Mutating a helical minibinder against a Lysobacter pyrophosphatase

The chemical problem at this site was how to grip a surface of mixed character. Its helices were rich in alanine, which offers a partner little to hold, while the adjoining loops set hydrophobic side chains among charges, hydroxyls and exposed backbone. The target was the 7-methyl-GTP pyrophosphatase from Lysobacter, and the binder was a minibinder of 66 residues.

Target sequence: MTLLLASTSRYRRELLSRLGLEFDCVAPGVDEAALADEAPSDLVVRLARAKAAAVGRMRPAACVLGSDQLAEFDGRVLGKPGTPELACAQLAAMSGREVTFLTAVSVMRGEREVGLHVDRTVVRFRELTSAEIARYVEAERPLDCAGSFKSEGLGIALFDAIETQDPTALVGLPLIGTARLLRVAGFALP

Starting binder sequence: NEDEEFDRYMAEADEDFKEKAREMLAKLLSGEASPEDEEDFLIYVKDFLEDLEIYYERLRRRRAAQ

The predicted pose of the binder on its target:
Amino acid sequence: MTLLLASTSRYRRELLSRLGLEFDCVAPGVDEAALADEAPSDLVVRLARAKAAAVGRMRPAACVLGSDQLAEFDGRVLGKPGTPELACAQLAAMSGREVTFLTAVSVMRGEREVGLHVDRTVVRFRELTSAEIARYVEAERPLDCAGSFKSEGLGIALFDAIETQDPTALVGLPLIGTARLLRVAGFALP
Amino acid sequence: NEDEEFDRYMAEADEDFKEKAREMLAKLLSGEASPEDEEDFLIYVKDFLEDLEIYYERLRRRRAAQ
Repeated sequence: MTLLLASTSRYRRELLSRLGLEFDCVAPGVDEAALADEAPSDLVVRLARAKAAAVGRMRPAACVLGSDQLAEFDGRVLGKPGTPELACAQLAAMSGREVTFLTAVSVMRGEREVGLHVDRTVVRFRELTSAEIARYVEAERPLDCAGSFKSEGLGIALFDAIETQDPTALVGLPLIGTARLLRVAGFALP
Repeated sequence: NEDEEFDRYMAEADEDFKEKAREMLAKLLSGEASPEDEEDFLIYVKDFLEDLEIYYERLRRRRAAQ
């Protein structure tokens, strides 16, 4: 049974490879824009499904894994800051507060969903000074990162805690849930 | 004294920056920020970061004088 990852993310590819299954990566090519008044939890699920379905239509005999991740703050989706000034502003806004990361995974055969998993990981920021924020942004340049940090890098120094049931989720793919869905699909894991 | 006044000023400015950042982020995320709002905020951020740099240079001189 052929396994496909509907993603071009290097992080998701590396994470999935830890399961020891052979797979190929295929670009899903889906529009990732939110719908009007779409809740973050609905958006992340819809995009995970859309990515898996797009690849499943092209490869109907394959088992396809689609995933999407977003950062939620005050009930809204955080975007990438794009500039050092907006990165500093995002971190300042989150100082002493929580950001929720939602990571959805859909497993499909063709366009039929075998299963869905959504991980919820909460990042708790410590109280940050503006000097710490400025130094961090200069050092790591997290301009293409939602929430203006990389937890697997220096960003770990900005937190009081990461509350999670699966530490791989924040990196890009919740492997505990992914492995469960792949067992449902018929893969032997381990 | 002057050092204590500057420390207090920068502590107030730091808290003000965080509050304004929260307000602006909320506007951006809700789609309520005008292009003028964003431009004004970026100017404010640049000015604040310049003040922060000045403050840290003064702290370095203060420590070196001990």

Nothing here was measured: the structures were computed, and the effect of each mutation was inferred from the predicted interface.

In the starting model, the binder's first helix ran from Asp14, hydrogen bonded to target Ser130, past Phe17, which lay against target Cys88 and Ala92, to Leu25 and Leu29 beside target Leu78. The second helix met target Glu85 and Leu86 at one end and target Ser130 and Ala131 at the other. Each mutant was made from the best design so far and compared with it.

1. In the Leu42Glu+Tyr56Glu mutant, the binder's predicted hold on the target was stronger. In the second helix, Leu42 had rested against target Leu86, whereas Glu42 lay against target Glu85, and Glu56 kept the tyrosine's contact with target Ala131. The first helix gave up some contacts, including the hydrogen bonds from Asp14 and Arg22 to the backbone of target Ser130 and Ala93, respectively. These changes did not explain the gain, and neither mutation could be credited alone. Both were carried forward.

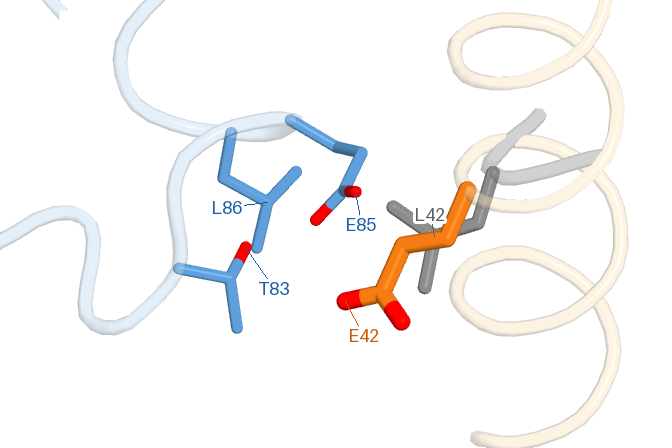
Leu42Glu beside target Thr83, Glu85 and Leu86, with the old side chain in gray, the new one in orange and the target's residues in blue. Dashes in these pictures mark polar contacts in a single prediction; the text goes by what most predictions agree on, which may be fewer bonds.

2. Phe48Glu rendered the binder less sticky toward the target in the prediction. The ring had reached from the second helix to lie against target Ser130, but the glutamate found no lasting partner, and binder Glu56 came away from target Ala131. New polar contacts elsewhere, including a salt bridge from binder Lys18 to target Glu127, apparently could not replace the ring's packing. Phe48 stayed.

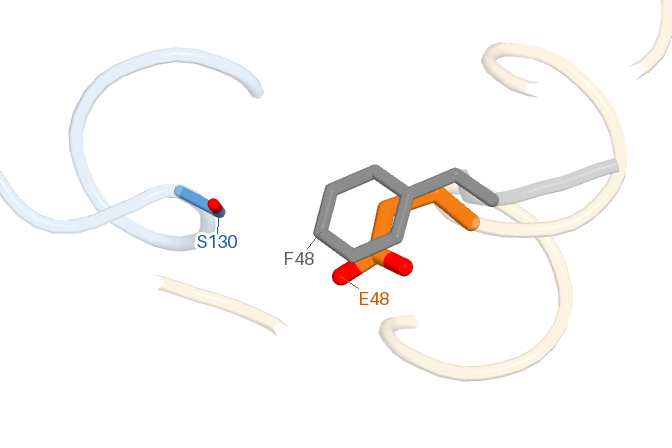
Phe48Glu beside target Ser130.

3. Introduced into this binder, Arg22Ala was an improvement for predicted binding. The arginine, in the first helix, had leaned on target Ala93, which the alanine only grazed, so added contact was not the reason. In the starting model Arg22 had been close to target Arg97, and removing a long, positive side chain may have relieved repulsion there. Ala22 was kept.

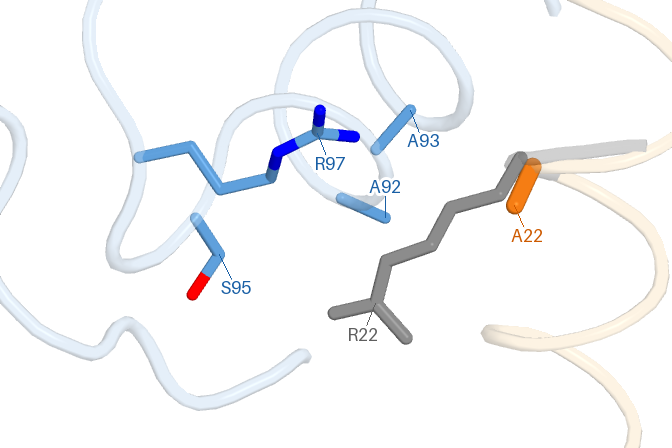
Arg22Ala with target Ala92, Ala93, Ser95 and Arg97.

4. In the Lys18Arg mutant, the modelled hold on the target was stronger. By this stage the lysine in the first helix was only brushing target Leu128 and Ser130. The arginine hydrogen bonded to the backbone of Leu128 and to Ser130. Its flat guanidinium group offers donors in several directions, which probably let it span this loop better than a lysine amine could. Arg18 joined the best design so far.

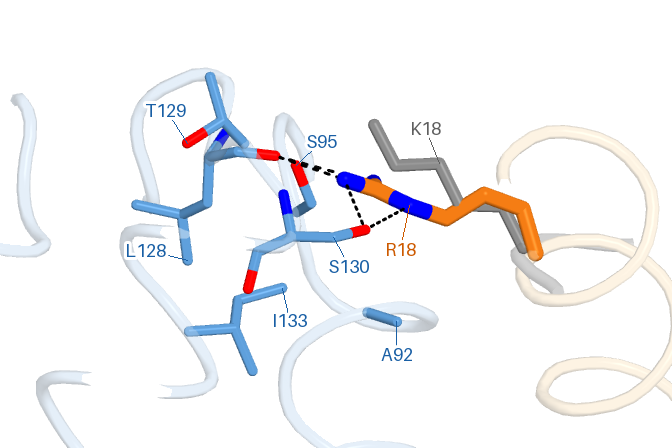
Lys18Arg with target Leu128, Thr129, Ser130 and their neighbours.

5. Leu29Met made the binder stickier toward the target, as computed. At the end of the first helix, the leucine had lain against target Arg76 and Leu78. The methionine kept those contacts and also reached target Phe73, while binder Leu25 gained contact with target Gln90. A longer, unbranched side chain seemed to fit this patch better, and methionine's polarizable sulfur generally suits an aromatic neighbour. Met29 was carried forward.

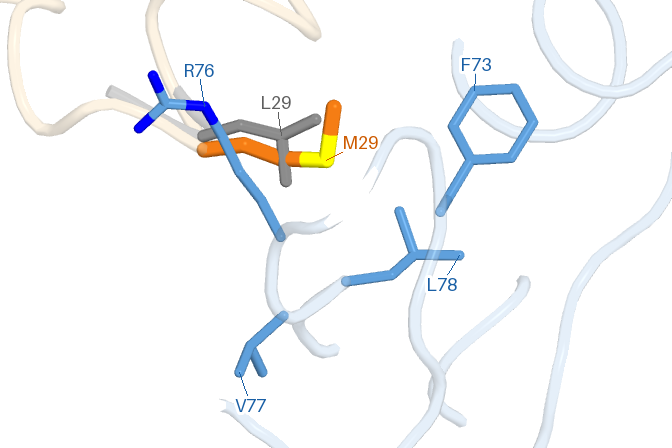
Leu29Met with target Phe73, Arg76, Val77 and Leu78.

6. Asp14Ser was a large setback for predicted binding. The aspartate had hydrogen bonded to target Ser130, and with serine in its place the binder could no longer be placed on the target with confidence. Serine can form hydrogen bonds too, but it is shorter and uncharged, so the reach or charge of the carboxylate probably mattered for securing this end of the first helix. Asp14 was retained.

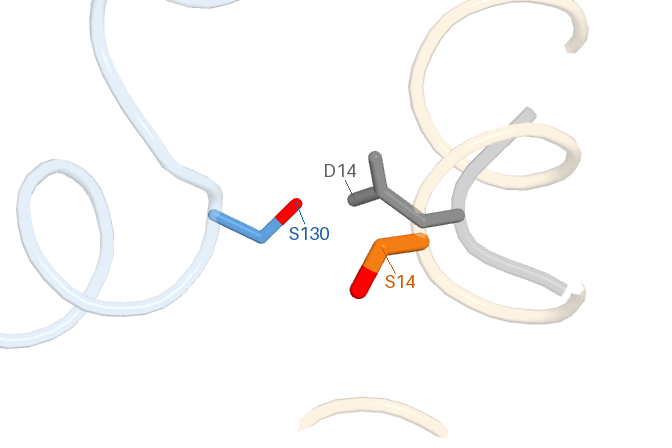
Asp14Ser, shown with target Ser130.

7. In the Ser30Arg mutant, the binder's expected hold was essentially unchanged. The serine, at the tip of the first helix, had scarcely reached target Arg76, and the arginine lay against it. Extra contact at this edge may have been worth little, or may have been offset by bringing positive charges together. The mutation was not adopted.

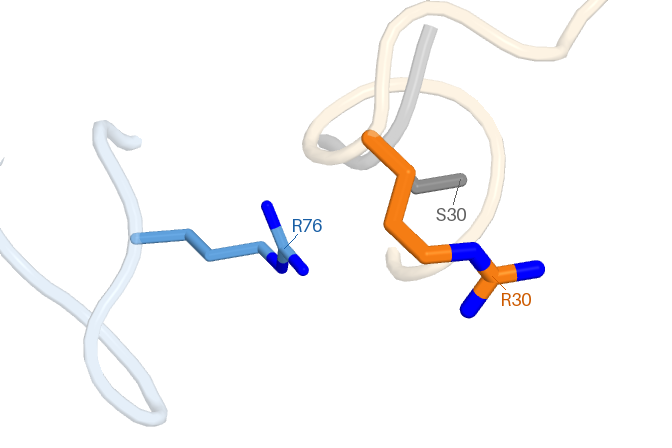
Ser30Arg beside target Arg76.

8. Leu25Gly+Phe48His left the binder far less sticky in the prediction. Leu25 had nestled against target Phe73, Leu78 and Gln90, whereas the glycine only skimmed target Ala89 and Ala93. His48 kept the contact with target Ser130 and added a hydrogen bond to it. Meanwhile binder Phe17 shifted from target Cys88 and Ala92 to Ser130, and binder Arg18 lost its bond to that serine. Glycine removes hydrophobic bulk and tends to weaken a helix, making it a plausible cause, but the histidine could have contributed. Neither was kept.

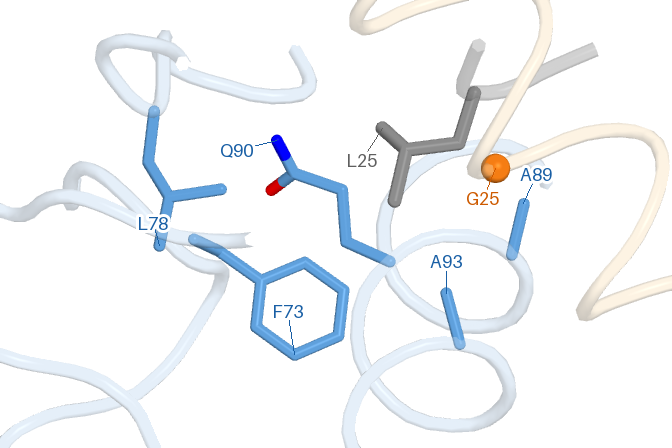
Leu25Gly with target Phe73, Leu78, Ala89, Gln90 and Ala93.

9. Introduced into this binder, Arg18Glu was a severe setback for modelled binding. The arginine's hydrogen bonds to target Ser130 and the Leu128 backbone disappeared, and the glutamate made no persistent contact. Binder Glu42 also lost a hydrogen bond it had been making to target Thr83, although binder Leu52 picked up target Ala131. A carboxylate cannot donate to a backbone carbonyl, and nearby target Glu127 may have repelled it. Arg18 stayed.

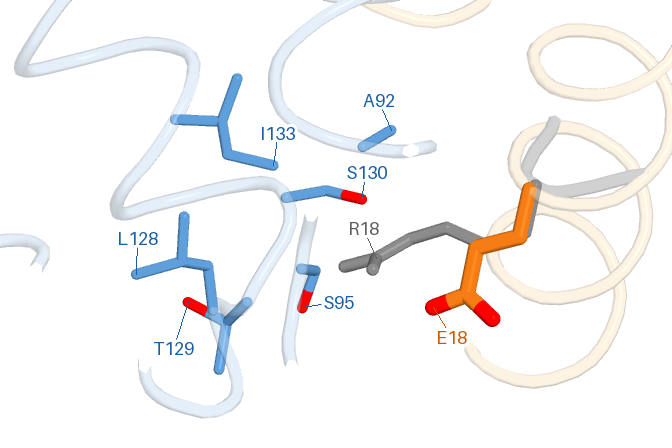
Arg18Glu with target Leu128, Thr129, Ser130 and their neighbours.

10. In the Leu52Tyr mutant, the predicted hold was much weaker. The leucine in the second helix had sat against target Ser130, and the tyrosine touched target Ala131 as well. At the far end of the interface, however, binder Met29 lost target Phe73. The larger ring may have altered how the binder was seated, though the contacts did not account for so large a loss. Leu52 was retained.

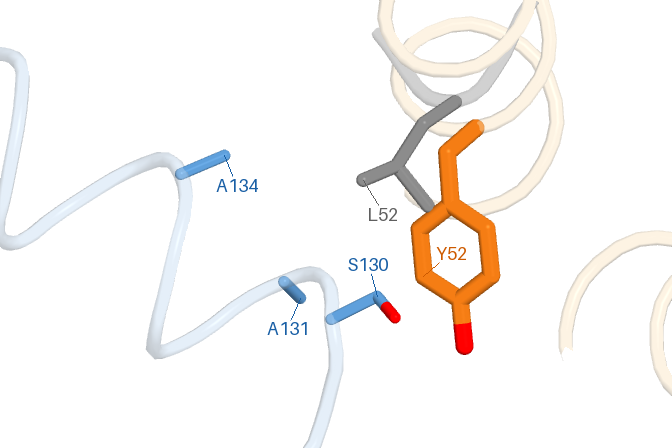
Leu52Tyr with target Ser130, Ala131 and Ala134.

11. Phe48Leu rendered the binder much less sticky, as modelled. Unlike the phenylalanine, the leucine did not hold contact with target Ser130. Binder Arg18 lost its bond to that serine and formed a salt bridge with target Glu127, while binder Met29 and Glu42 let go of target Leu78 and Thr83, respectively. New contacts from binder Asp14 and Phe17 to Ser130 did not compensate. Hydrophobicity alone seemed insufficient here, which pointed to the ring's reach and flat face. The mutation was dropped.

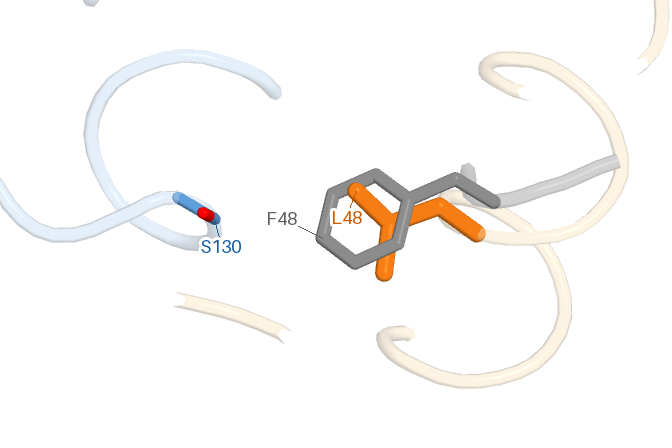
Phe48Leu beside target Ser130.

12. Ser30Lys was a roughly neutral change for predicted binding. Like the arginine tried earlier, the lysine rested against target Arg76, which the serine had only grazed. The agreement suggested that a long, positive side chain gained no net advantage at this edge. The best design so far kept Ser30.

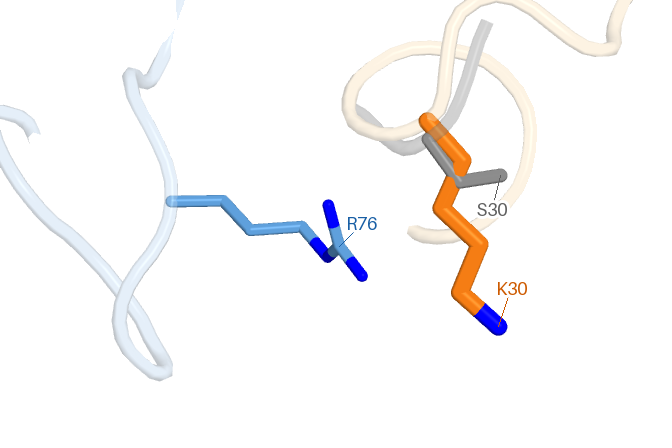
Ser30Lys beside target Arg76.

13. In the Leu49Glu mutant, the computed hold was weaker. Leucine and glutamate alike made only glancing contact from the second helix with target Cys88 and Ala134. The losses lay elsewhere: binder Met29 left target Phe73, binder Glu42 lost its bond to target Thr83, and binder Lys46 came off target Glu85. A charge facing these nonpolar residues may have unsettled the surrounding packing. Leu49 stayed.

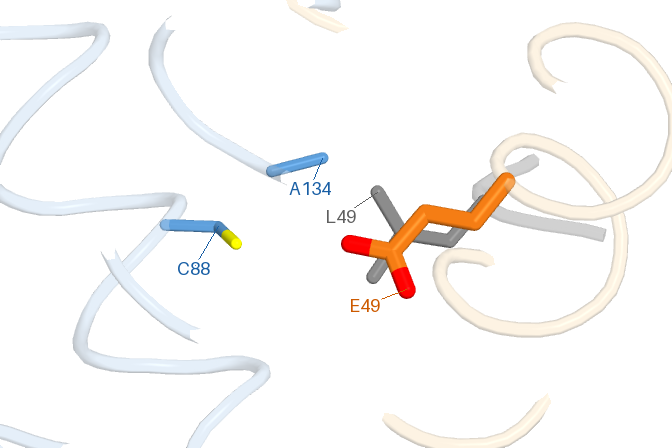
Leu49Glu with target Cys88 and Ala134.

14. Arg18Thr was predicted to make the binder less sticky. The threonine kept no regular contact where the arginine had bonded to target Ser130 and the Leu128 backbone, and binder Glu42 again lost target Thr83. Threonine was probably too short to reach the loop. The penalty was smaller than with glutamate, consistent with charge reversal costing more than charge removal. Arg18 was retained.

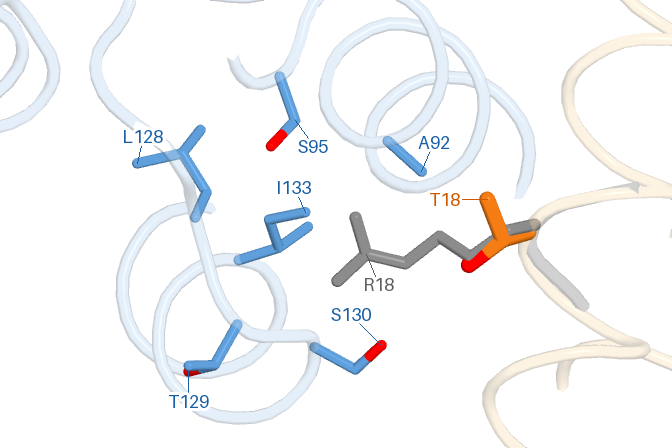
Arg18Thr with target Leu128, Thr129, Ser130 and their neighbours.

15. Introduced into this binder, Phe17Ser was a major setback for expected binding. The ring in the first helix had covered target Cys88 and Ala92, and the serine mutant gave no reliable arrangement of the complex. Such small target residues leave room for a large hydrophobic partner, and a short, polar side chain presumably left that space unfilled. Phe17 stayed.

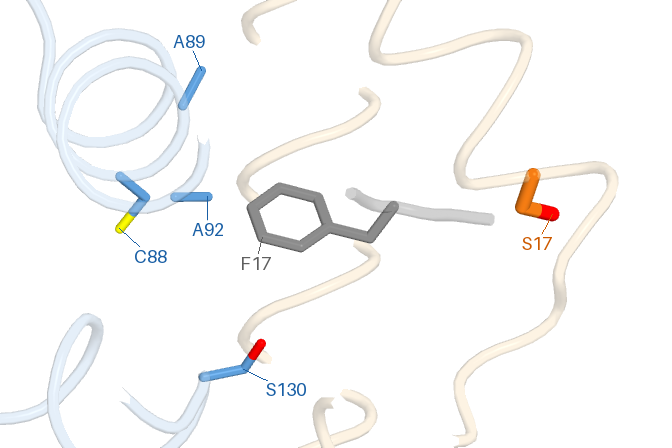
Phe17Ser, laid onto the earlier design's pose, with target Cys88, Ala89, Ala92 and Ser130.

16. In the Leu52Glu mutant, the modelled hold was weaker. The glutamate kept the leucine's contact with target Ser130 and added target Ala131, while binder Met29 lost target Phe73. Tyrosine had produced the same pattern with a heavier penalty. A compact, nonpolar residue here may have allowed both ends of the interface to settle at once. The mutation was not kept.

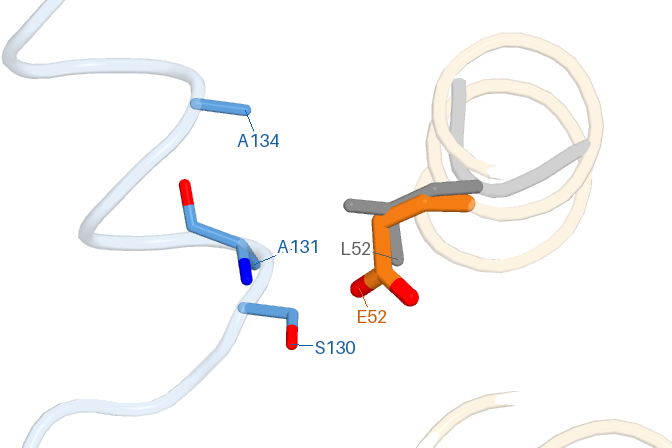
Leu52Glu with target Ser130, Ala131 and Ala134.

17. Asp14Tyr rendered the binder far less sticky in the prediction. Where the aspartate had hydrogen bonded to target Ser130, the tyrosine's contacts could not be read, because the binder's position became uncertain. Since small serine and bulky tyrosine had fared alike, the likeliest common cause was loss of the carboxylate. Asp14 remained.

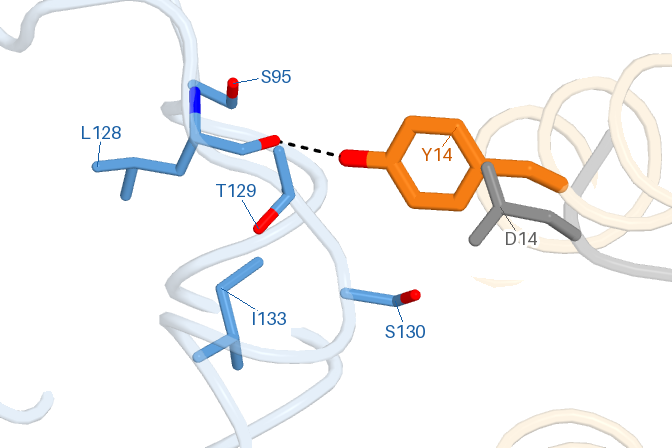
Asp14Tyr with target Ser95, Leu128, Thr129, Ser130 and Ile133.

The best design overall was the fifth mutant, which carried Lys18Arg+Arg22Ala+Leu29Met+Leu42Glu+Tyr56Glu. It was predicted to bind far better than the starting design, and its interface was modelled with confidence.

Final binder sequence: NEDEEFDRYMAEADEDFREKAAEMLAKLMSGEASPEDEEDFEIYVKDFLEDLEIYEERLRRRRAAQ

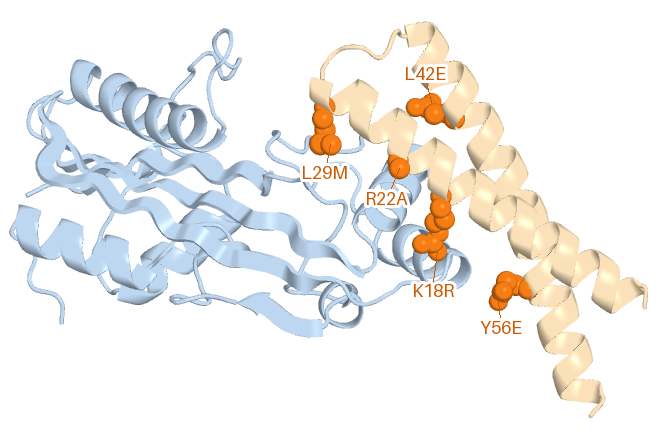
The whole final complex, with the target in pale blue, the binder in pale orange and the side chains that differ from the start as orange spheres.

The predictions favored a binder that surrounded target Ser130 with particular side chains: aspartate at binder position 14 to hydrogen bond to it, arginine at 18 to link it with the target's Leu128 backbone, and phenylalanine at 48 and leucine at 52 to lie against it. Elsewhere they favored hydrophobic cover, with binder Phe17 over target Cys88 and Ala92, and binder Met29 against target Phe73 and Leu78. Binder Leu25 probably belonged in this group, although it was never changed alone. Alanine was preferred to arginine at binder position 22, and the glutamates at 42 and 56 were supported only as a pair.

The predictions argued against a shorter or acidic residue at binder position 18, against giving up the rings at 17 and 48, against glutamate at 48, 49 or 52, and against serine at 14 or tyrosine at 14 or 52. A longer, positive side chain at 30 added contact without improving predicted binding.